Designing a helical minibinder against a WGR domain-containing protein

The chemical problem at this site is how to cover exposed greasy side chains while also satisfying the polar groups beside them. The target, a WGR domain-containing protein from a species of Acidisphaera, presents a loop bearing a leucine and a phenylalanine, next to strands that mix hydrophobic, small and acidic residues. The structures and binding effects described here all come from computation, so treat them as informed guesses that no experiment has checked.

The target sequence, possibly one domain of the protein, is: MTSLSIKLEARSPAHRCHRAYEIAVSADLFGAWLVEMSYGRIGALVRTKARSFSTADAAAAEVKACMRKRASAPRRIGVAYRLKSAAQHGDWHWPDLDERLCAWFPRSGNAPSCHDFT

The starting binder, 68 residues long, is: NKIKKSIEKRYRRLKKMRDKLMAYKKKVLSKKPGKGRKKGMARFKVMMKRFRRKFRKYARRVRRYYSQ

Backbone model:
Amino acid sequence: MTSLSIKLEARSPAHRCHRAYEIAVSADLFGAWLVEMSYGRIGALVRTKARSFSTADAAAAEVKACMRKRASAPRRIGVAYRLKSAAQHGDWHWPDLDERLCAWFPRSGNAPSCHDFT
Amino acid sequence: NKIKKSIEKRYRRLKKMRDKLMAYKKKVLSKKPGKGRKKGMARFKVMMKRFRRKFRKYARRVRRYYSQ
């Protein structure tokens, strides 16, 4: 069962950018945590990387590093990643996940930002 | 449906593989330190790499199925 799933897209016709990034965490059957990253063109995530961690905290640190990298995209490539979905389940507990995701990938459109204090 | 049954079947196969790997590891670690135990642990590491590869494939299939 997947314990954490985050899906991002960076889409800009003007910059010819059609990128997708997925990261998922699963508890394996040996008490370790599998972190798997998938990325490439939207609809064709052909590149994958995977790492295993002995603790949930170590897996979370890897996820945070990957998310910080994606959050730097506006400075590096001129196109921001947008959050497409995020969910966590089971024994995976990241209490400030939604707050962190909003800080890294501010929503646009109809939803208020995560830092709206009004 | 067929995709959910395939996922469940793969999970059962992975659990059986885990049980065999745990039993093999226990057997190897019950030996006295030496060349035989070192060889057994090296084989266990290879078997674990194969298991991790299969588990990644399973996890991707589950993720794809429940993301639609």

In the starting model, the binder's two helices meet around the target loop. Tyr11, Lys15 and Arg18 of helix 1 rest against target Leu29, while Arg18, Leu21 and Met22 contact target Phe30. Helix 2 adds Met48 and Phe51 at the loop, then crosses the strands with Phe55, Arg56, Arg60 and Arg63. Each step edits the working design, meaning the best so far, and is compared with it. Edited residues always belong to the binder.

The first step combines Leu21→Arg and Ser67→Lys, and it scores far below the starting design. Leu21 lies against target Phe30, and Ser67, at the end of helix 2, hydrogen bonds to target Lys7. The variant cannot be placed reliably on the target. Either edit could be responsible, since one puts charge into a greasy contact and the other brings two lysines together. Both are dropped.

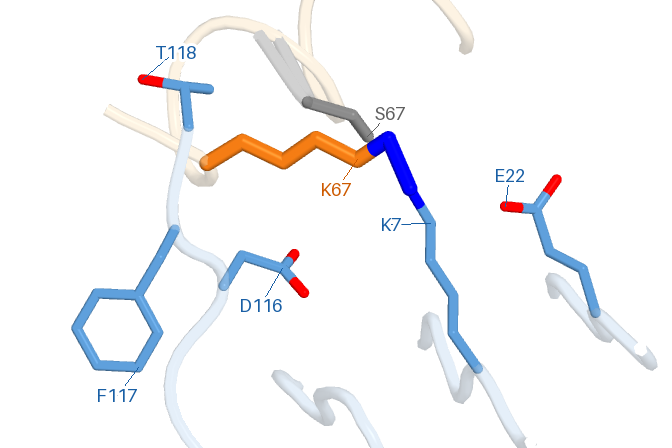
Ser67→Lys with target Lys7, Glu22 and Asp116 to Thr118, showing the old side chain in gray, the new one in orange and target residues in blue. These views use one predicted model apiece and draw its polar contacts as dashes; the text goes by what most predictions agree on, which may be fewer bonds.

Next come Lys15→Val and Met22→Tyr, which together are predicted to be tolerated, with no real gain. The short valine only grazes target Leu29, where the lysine made proper contact, and the tyrosine takes over methionine's contact with target Phe30. The working design stays as it is.

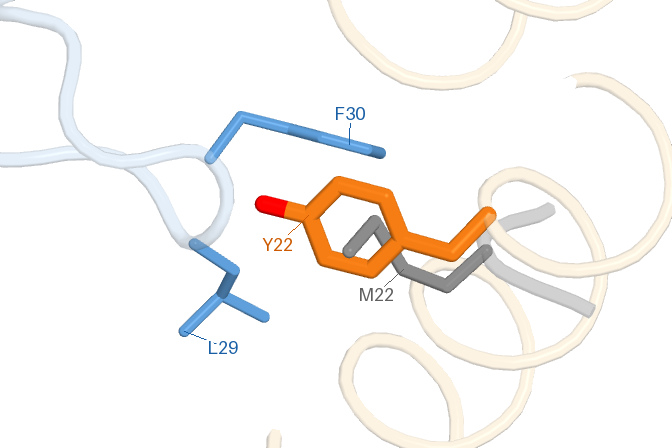
Met22→Tyr beside target Leu29 and Phe30.

With Phe55→His and Arg56→Tyr, predicted affinity decreases. Phe55 covers target Ser26, Asp28 and Leu34, and Arg56 also leans on Leu34. The model is unsure where this variant sits, so its contacts are unknown. A smaller, more polar ring at 55 may cover the strands less well, but the tyrosine could also be at fault. Neither is kept.

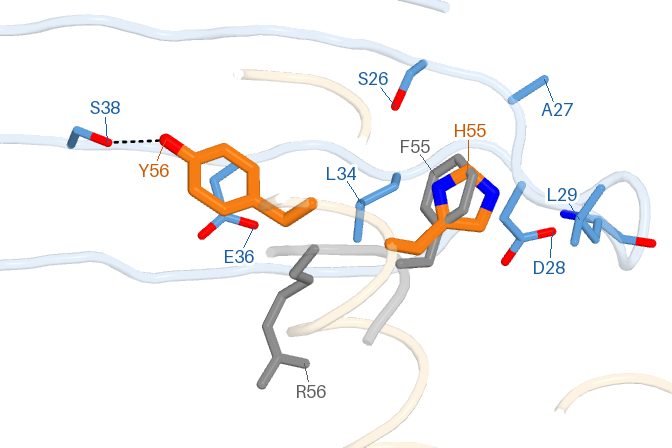
Phe55→His and Arg56→Tyr with target Ser26 to Leu29, Leu34, Glu36 and Ser38.

Met22→Phe, on its own, is predicted to impair binding and is discarded. Methionine contacts target Phe30, whereas the phenylalanine variant finds no dependable placement. Ring size is an unconvincing explanation, because tyrosine was accepted here alongside Val15. The contacts leave this result unexplained.

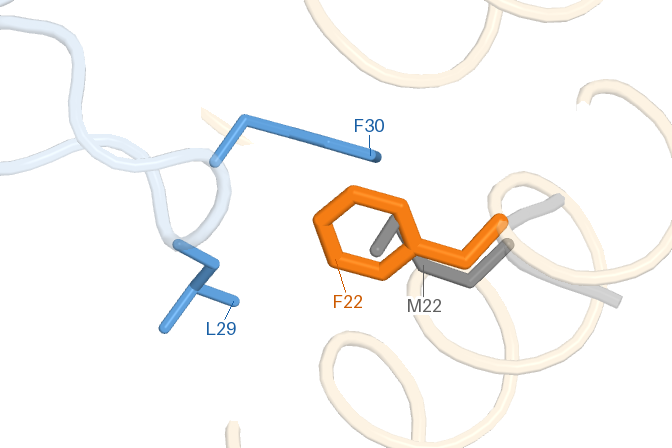
Met22→Phe near target Leu29 and Phe30.

Pairing Met48→Ser with Phe55→Thr is predicted to be very damaging. Met48 sits against target Phe30 and Phe55 against the strands, and without them no trustworthy complex emerges. Both replacements are small and polar, so the likely cause is hydrophobic surface lost in two places at once. The original residues stay.

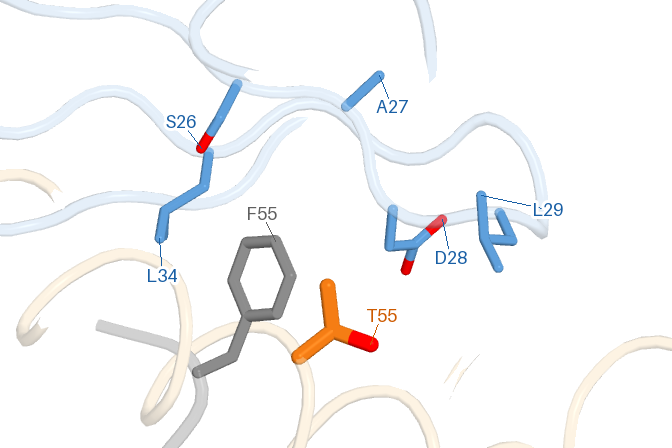
Phe55→Thr with target Ser26 to Leu29 and Leu34.

The step with Met22→Arg and Phe51→Tyr scores above the working design. Phe51 contacted target Leu29 and Phe30; Tyr51 contacts Asp28 and Phe30 and hydrogen bonds to the backbone of Leu29. Arg22 only brushes the loop in this model. Tyrosine plausibly suits the spot because it keeps the ring while giving an exposed backbone group a partner, although the two edits are not tested separately. Both are carried forward.

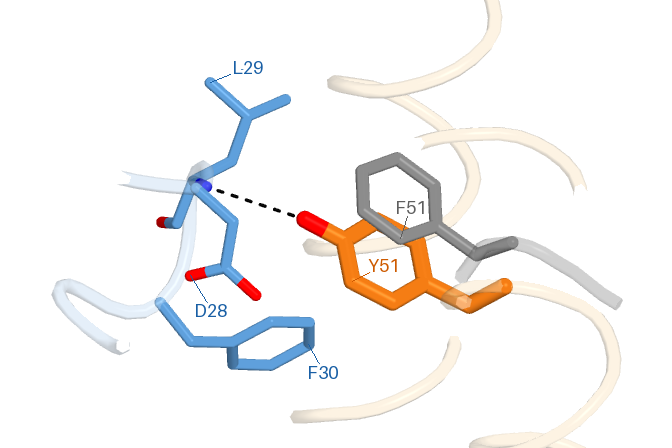
Phe51→Tyr with target Asp28, Leu29 and Phe30.

After Leu21→Phe and Ala59→Glu, predicted affinity decreases sharply. Leu21 contacts target Phe30, and Ala59 lies just within reach of target Ser26 and Leu34. The variant's position is too uncertain to give new contacts. A rigid ring may crowd the loop, or glutamate may be too large and charged for the space over the strands. Neither edit survives.

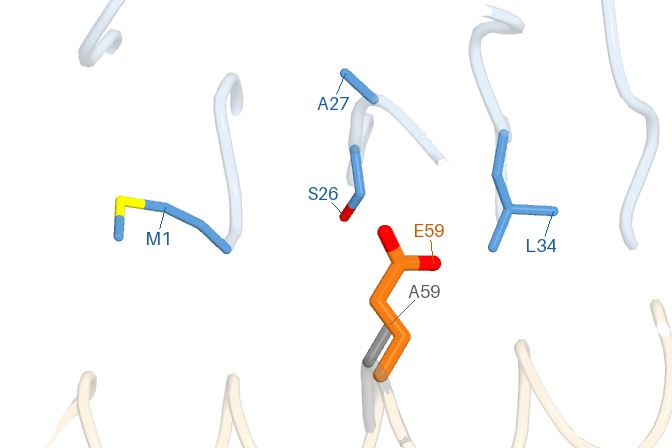
Ala59→Glu, with the variant laid onto the earlier design's pose, near target Met1, Ser26, Ala27 and Leu34.

The single edit Leu14→Ser scores far below the working design and is rejected. Both leucine and serine make only marginal contact with target Leu29, so the direct contacts do not account for it. Leucine may instead support the binder's own fold, since it favors a helix and fills space between helices much better than serine.

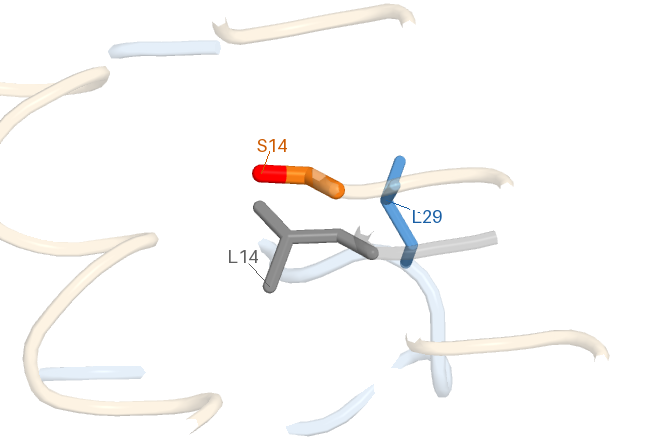
Leu14→Ser near target Leu29.

Lys15→Tyr leaves predicted affinity essentially unchanged. The ring rests on target Leu29 just as the lysine did, so extra aromatic surface apparently adds little here. Lys15 remains.

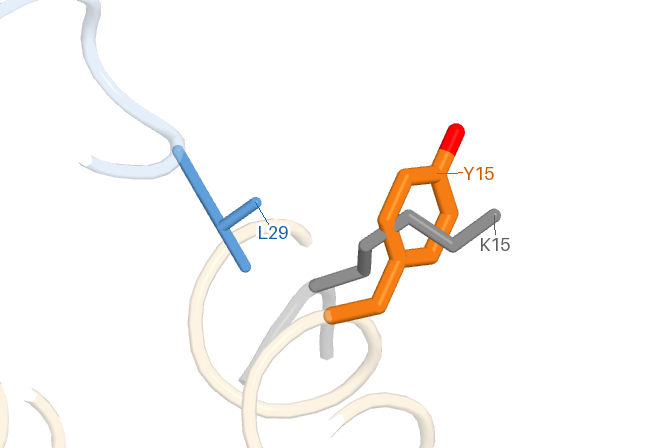
Lys15→Tyr beside target Leu29.

At the same position, Lys15→Arg scores level with the working design and is not adopted. Arginine also keeps the contact with target Leu29. Taken with tyrosine and the earlier valine, this suggests a permissive position that needs neither a charge nor a particular shape.

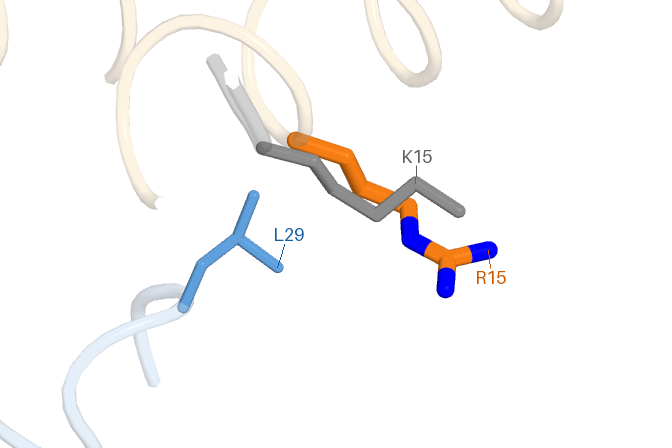
Lys15→Arg beside target Leu29.

Arg56→Leu is predicted to improve binding. In the working design, the arginine lies on target Leu34 and Ala50, while the leucine lies on Leu34 and Glu36. Elsewhere, binder Arg52 gains contact with target Leu34, and binder Arg63 forms a hydrogen bond to target Thr2. A compact hydrocarbon probably covers Leu34 at less cost than a flexible, charged chain. Leu56 joins the working design.

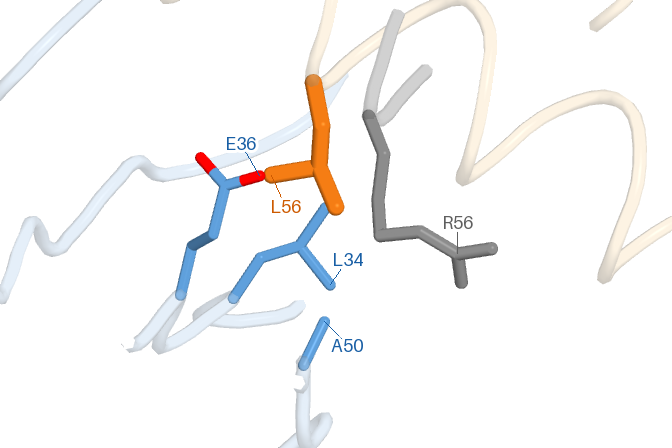
Arg56→Leu with target Leu34, Glu36 and Ala50.

Together, Leu21→Ile and Lys26→Ala are predicted to be neutral. Isoleucine preserves the contact with target Phe30, as one might expect from an aliphatic residue of the same size. Binder position 26 has no consistent contact with the target before or after. The pair is not retained.

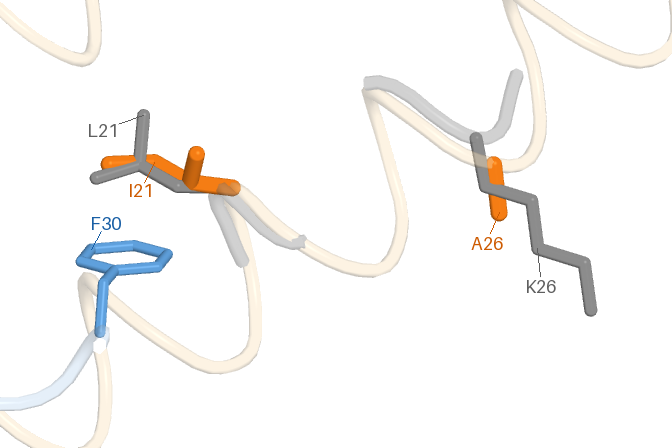
Leu21→Ile and Lys26→Ala, with target Phe30.

Arg22→Ser with Tyr58→Ala is predicted to impair binding. Arg22, which by now rests on target Phe30, gives way to a serine that hardly reaches it, and alanine loses Tyr58's light touch on target Met1. Binder Phe55 picks up target Ser26, evidently without making up the difference. Lost coverage at either position could explain the drop, and both edits are reverted.

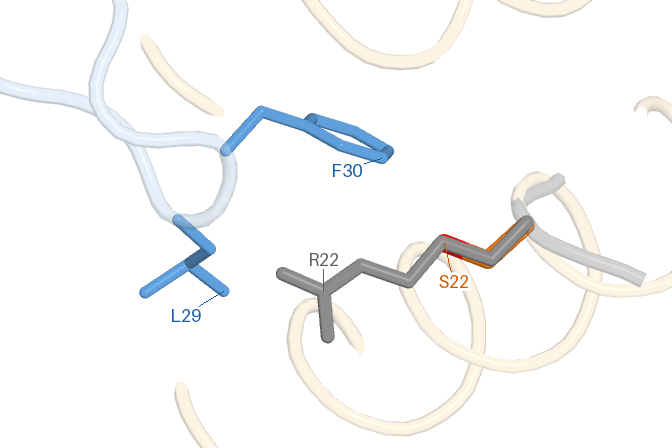
Arg22→Ser near target Leu29 and Phe30.

For Arg22→Val and Arg52→Gln, predicted affinity holds about steady, so the working design stands. Valine makes only slight contact with target Phe30, and glutamine maintains Arg52's contact with target Leu34. Neither arginine seems essential. Since valine also largely gives up Phe30, the previous step's loss may owe more to Ala58, or to serine's polarity, than to that contact.

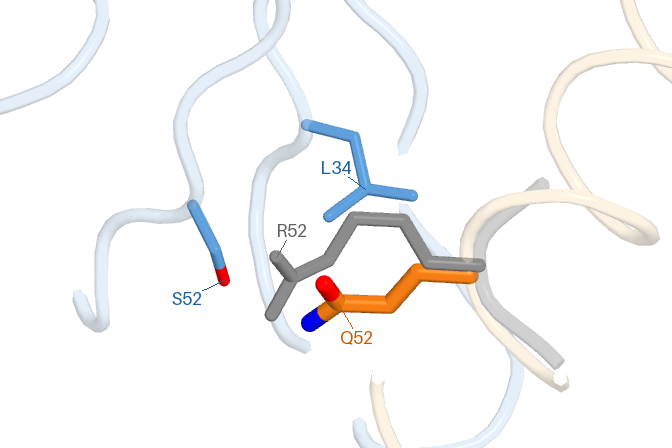
Arg52→Gln with target Leu34 and Ser52.

Combining Arg18→Met and Arg52→Glu is predicted to be severely damaging. Arg18 spans target Leu29 and Phe30, and Arg52 contacts target Leu34, but the variant has no credible docking position. Glutamine was accepted at 52, which points toward either the loss of Arg18 or the new negative charge, on a face whose target partners include Asp28 and Glu36. Both arginines stay.

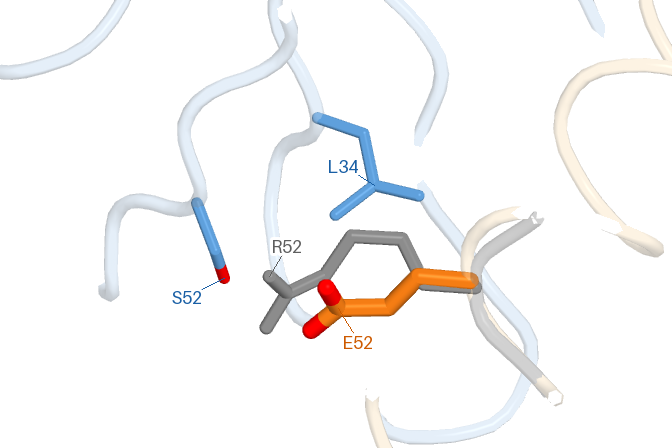
Arg52→Glu, with the variant laid onto the earlier design's pose, near target Leu34 and Ser52.

Leu14→Tyr plus Leu21→Gly scores far below the working design. The leucines respectively skim target Leu29 and contact target Phe30, and once they are replaced the model cannot settle on a complex. Glycine removes the side chain and tends to loosen a helix, while tyrosine may be too bulky at 14. Both are set aside.

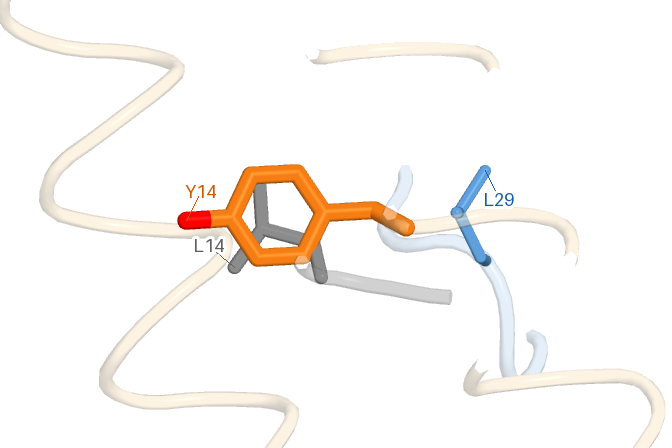
Leu14→Tyr near target Leu29.

When Leu21→Phe is paired with Phe55→Tyr, predicted affinity decreases steeply. Phe21 scarcely meets target Phe30. Tyr55 hydrogen bonds to the backbone of target Ala27 and keeps contact with Ala27 and Asp28, but trades Leu34 for Leu29. A new hydrogen bond may not repay lost hydrophobic contact. Phe21 has now appeared in two heavy losses, though never alone, and this pair is dropped too.

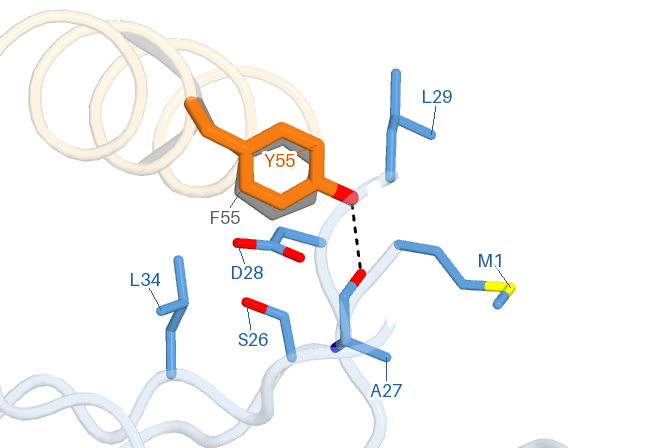
Phe55→Tyr with target Met1, Ser26 to Leu29 and Leu34.

The step with Tyr11→Leu and Leu21→Met is predicted to be advantageous. The new residues keep their predecessors' partners, target Leu29 and Phe30 respectively. The contact changes lie on helix 2, where Phe55 gains target Ser26, Ala59 and Val62 gain target Met1, and Arg63 lets go of target Thr2. Flexible aliphatic side chains at the loop may allow the binder to seat itself differently, but neither edit can be credited alone. Both are kept.

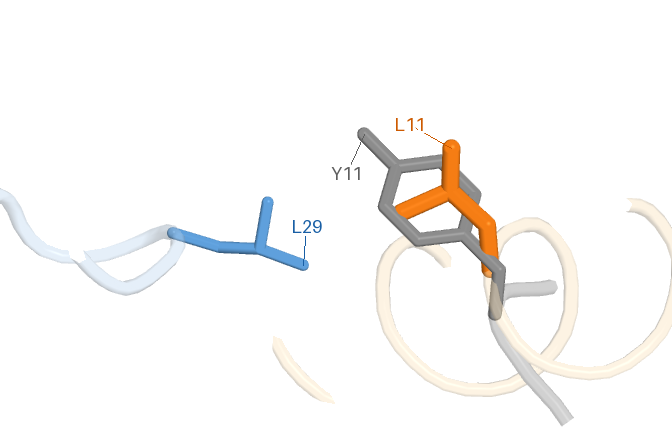
Tyr11→Leu beside target Leu29.

This last working design is the best overall. It carries Tyr11→Leu, Leu21→Met, Met22→Arg, Phe51→Tyr and Arg56→Leu, scores far above the start, and has a confidently predicted interface.

Its sequence is: NKIKKSIEKRLRRLKKMRDKMRAYKKKVLSKKPGKGRKKGMARFKVMMKRYRRKFLKYARRVRRYYSQ

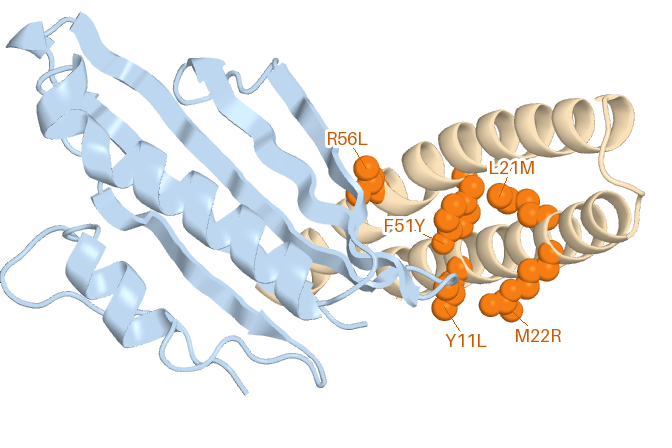
The whole final complex, with the target in pale blue, the binder in pale orange and side chains that differ from the start as orange spheres.

What the predictions favor for this target is, first, a close-fitting enclosure for its Leu29 and Phe30. Binder Leu11, Arg18, Met21 and Met48 supply it, together with Tyr51, whose ring contacts the loop while the residue hydrogen bonds to its backbone. Position 21 does best with a medium-sized, nonaromatic hydrophobe. Leu14 is worth preserving despite its slight contact, whereas position 15 accepts varied side chains and position 22 accepts several.

Over the strands, the models favor phenylalanine at binder position 55 and leucine at 56, covering target Leu34, with arginine or glutamine at 52 alongside. Binder Tyr58, Ala59 and Val62 gather around target Met1, and Tyr66 rests on target His89. Binder Arg60 and Arg63 form salt bridges with target Glu36, and Arg63 also hydrogen bonds to target Ser26, though neither arginine was ever edited.

The clearest things to avoid are serine at binder position 14 and phenylalanine at 22, each predicted to impair binding by itself. With less certainty, because they came in pairs, the predictions also argue against arginine, glycine or phenylalanine at 21, more polar residues at 48 or 55, glutamate at 52 or 59, and giving up Arg18 or Tyr58.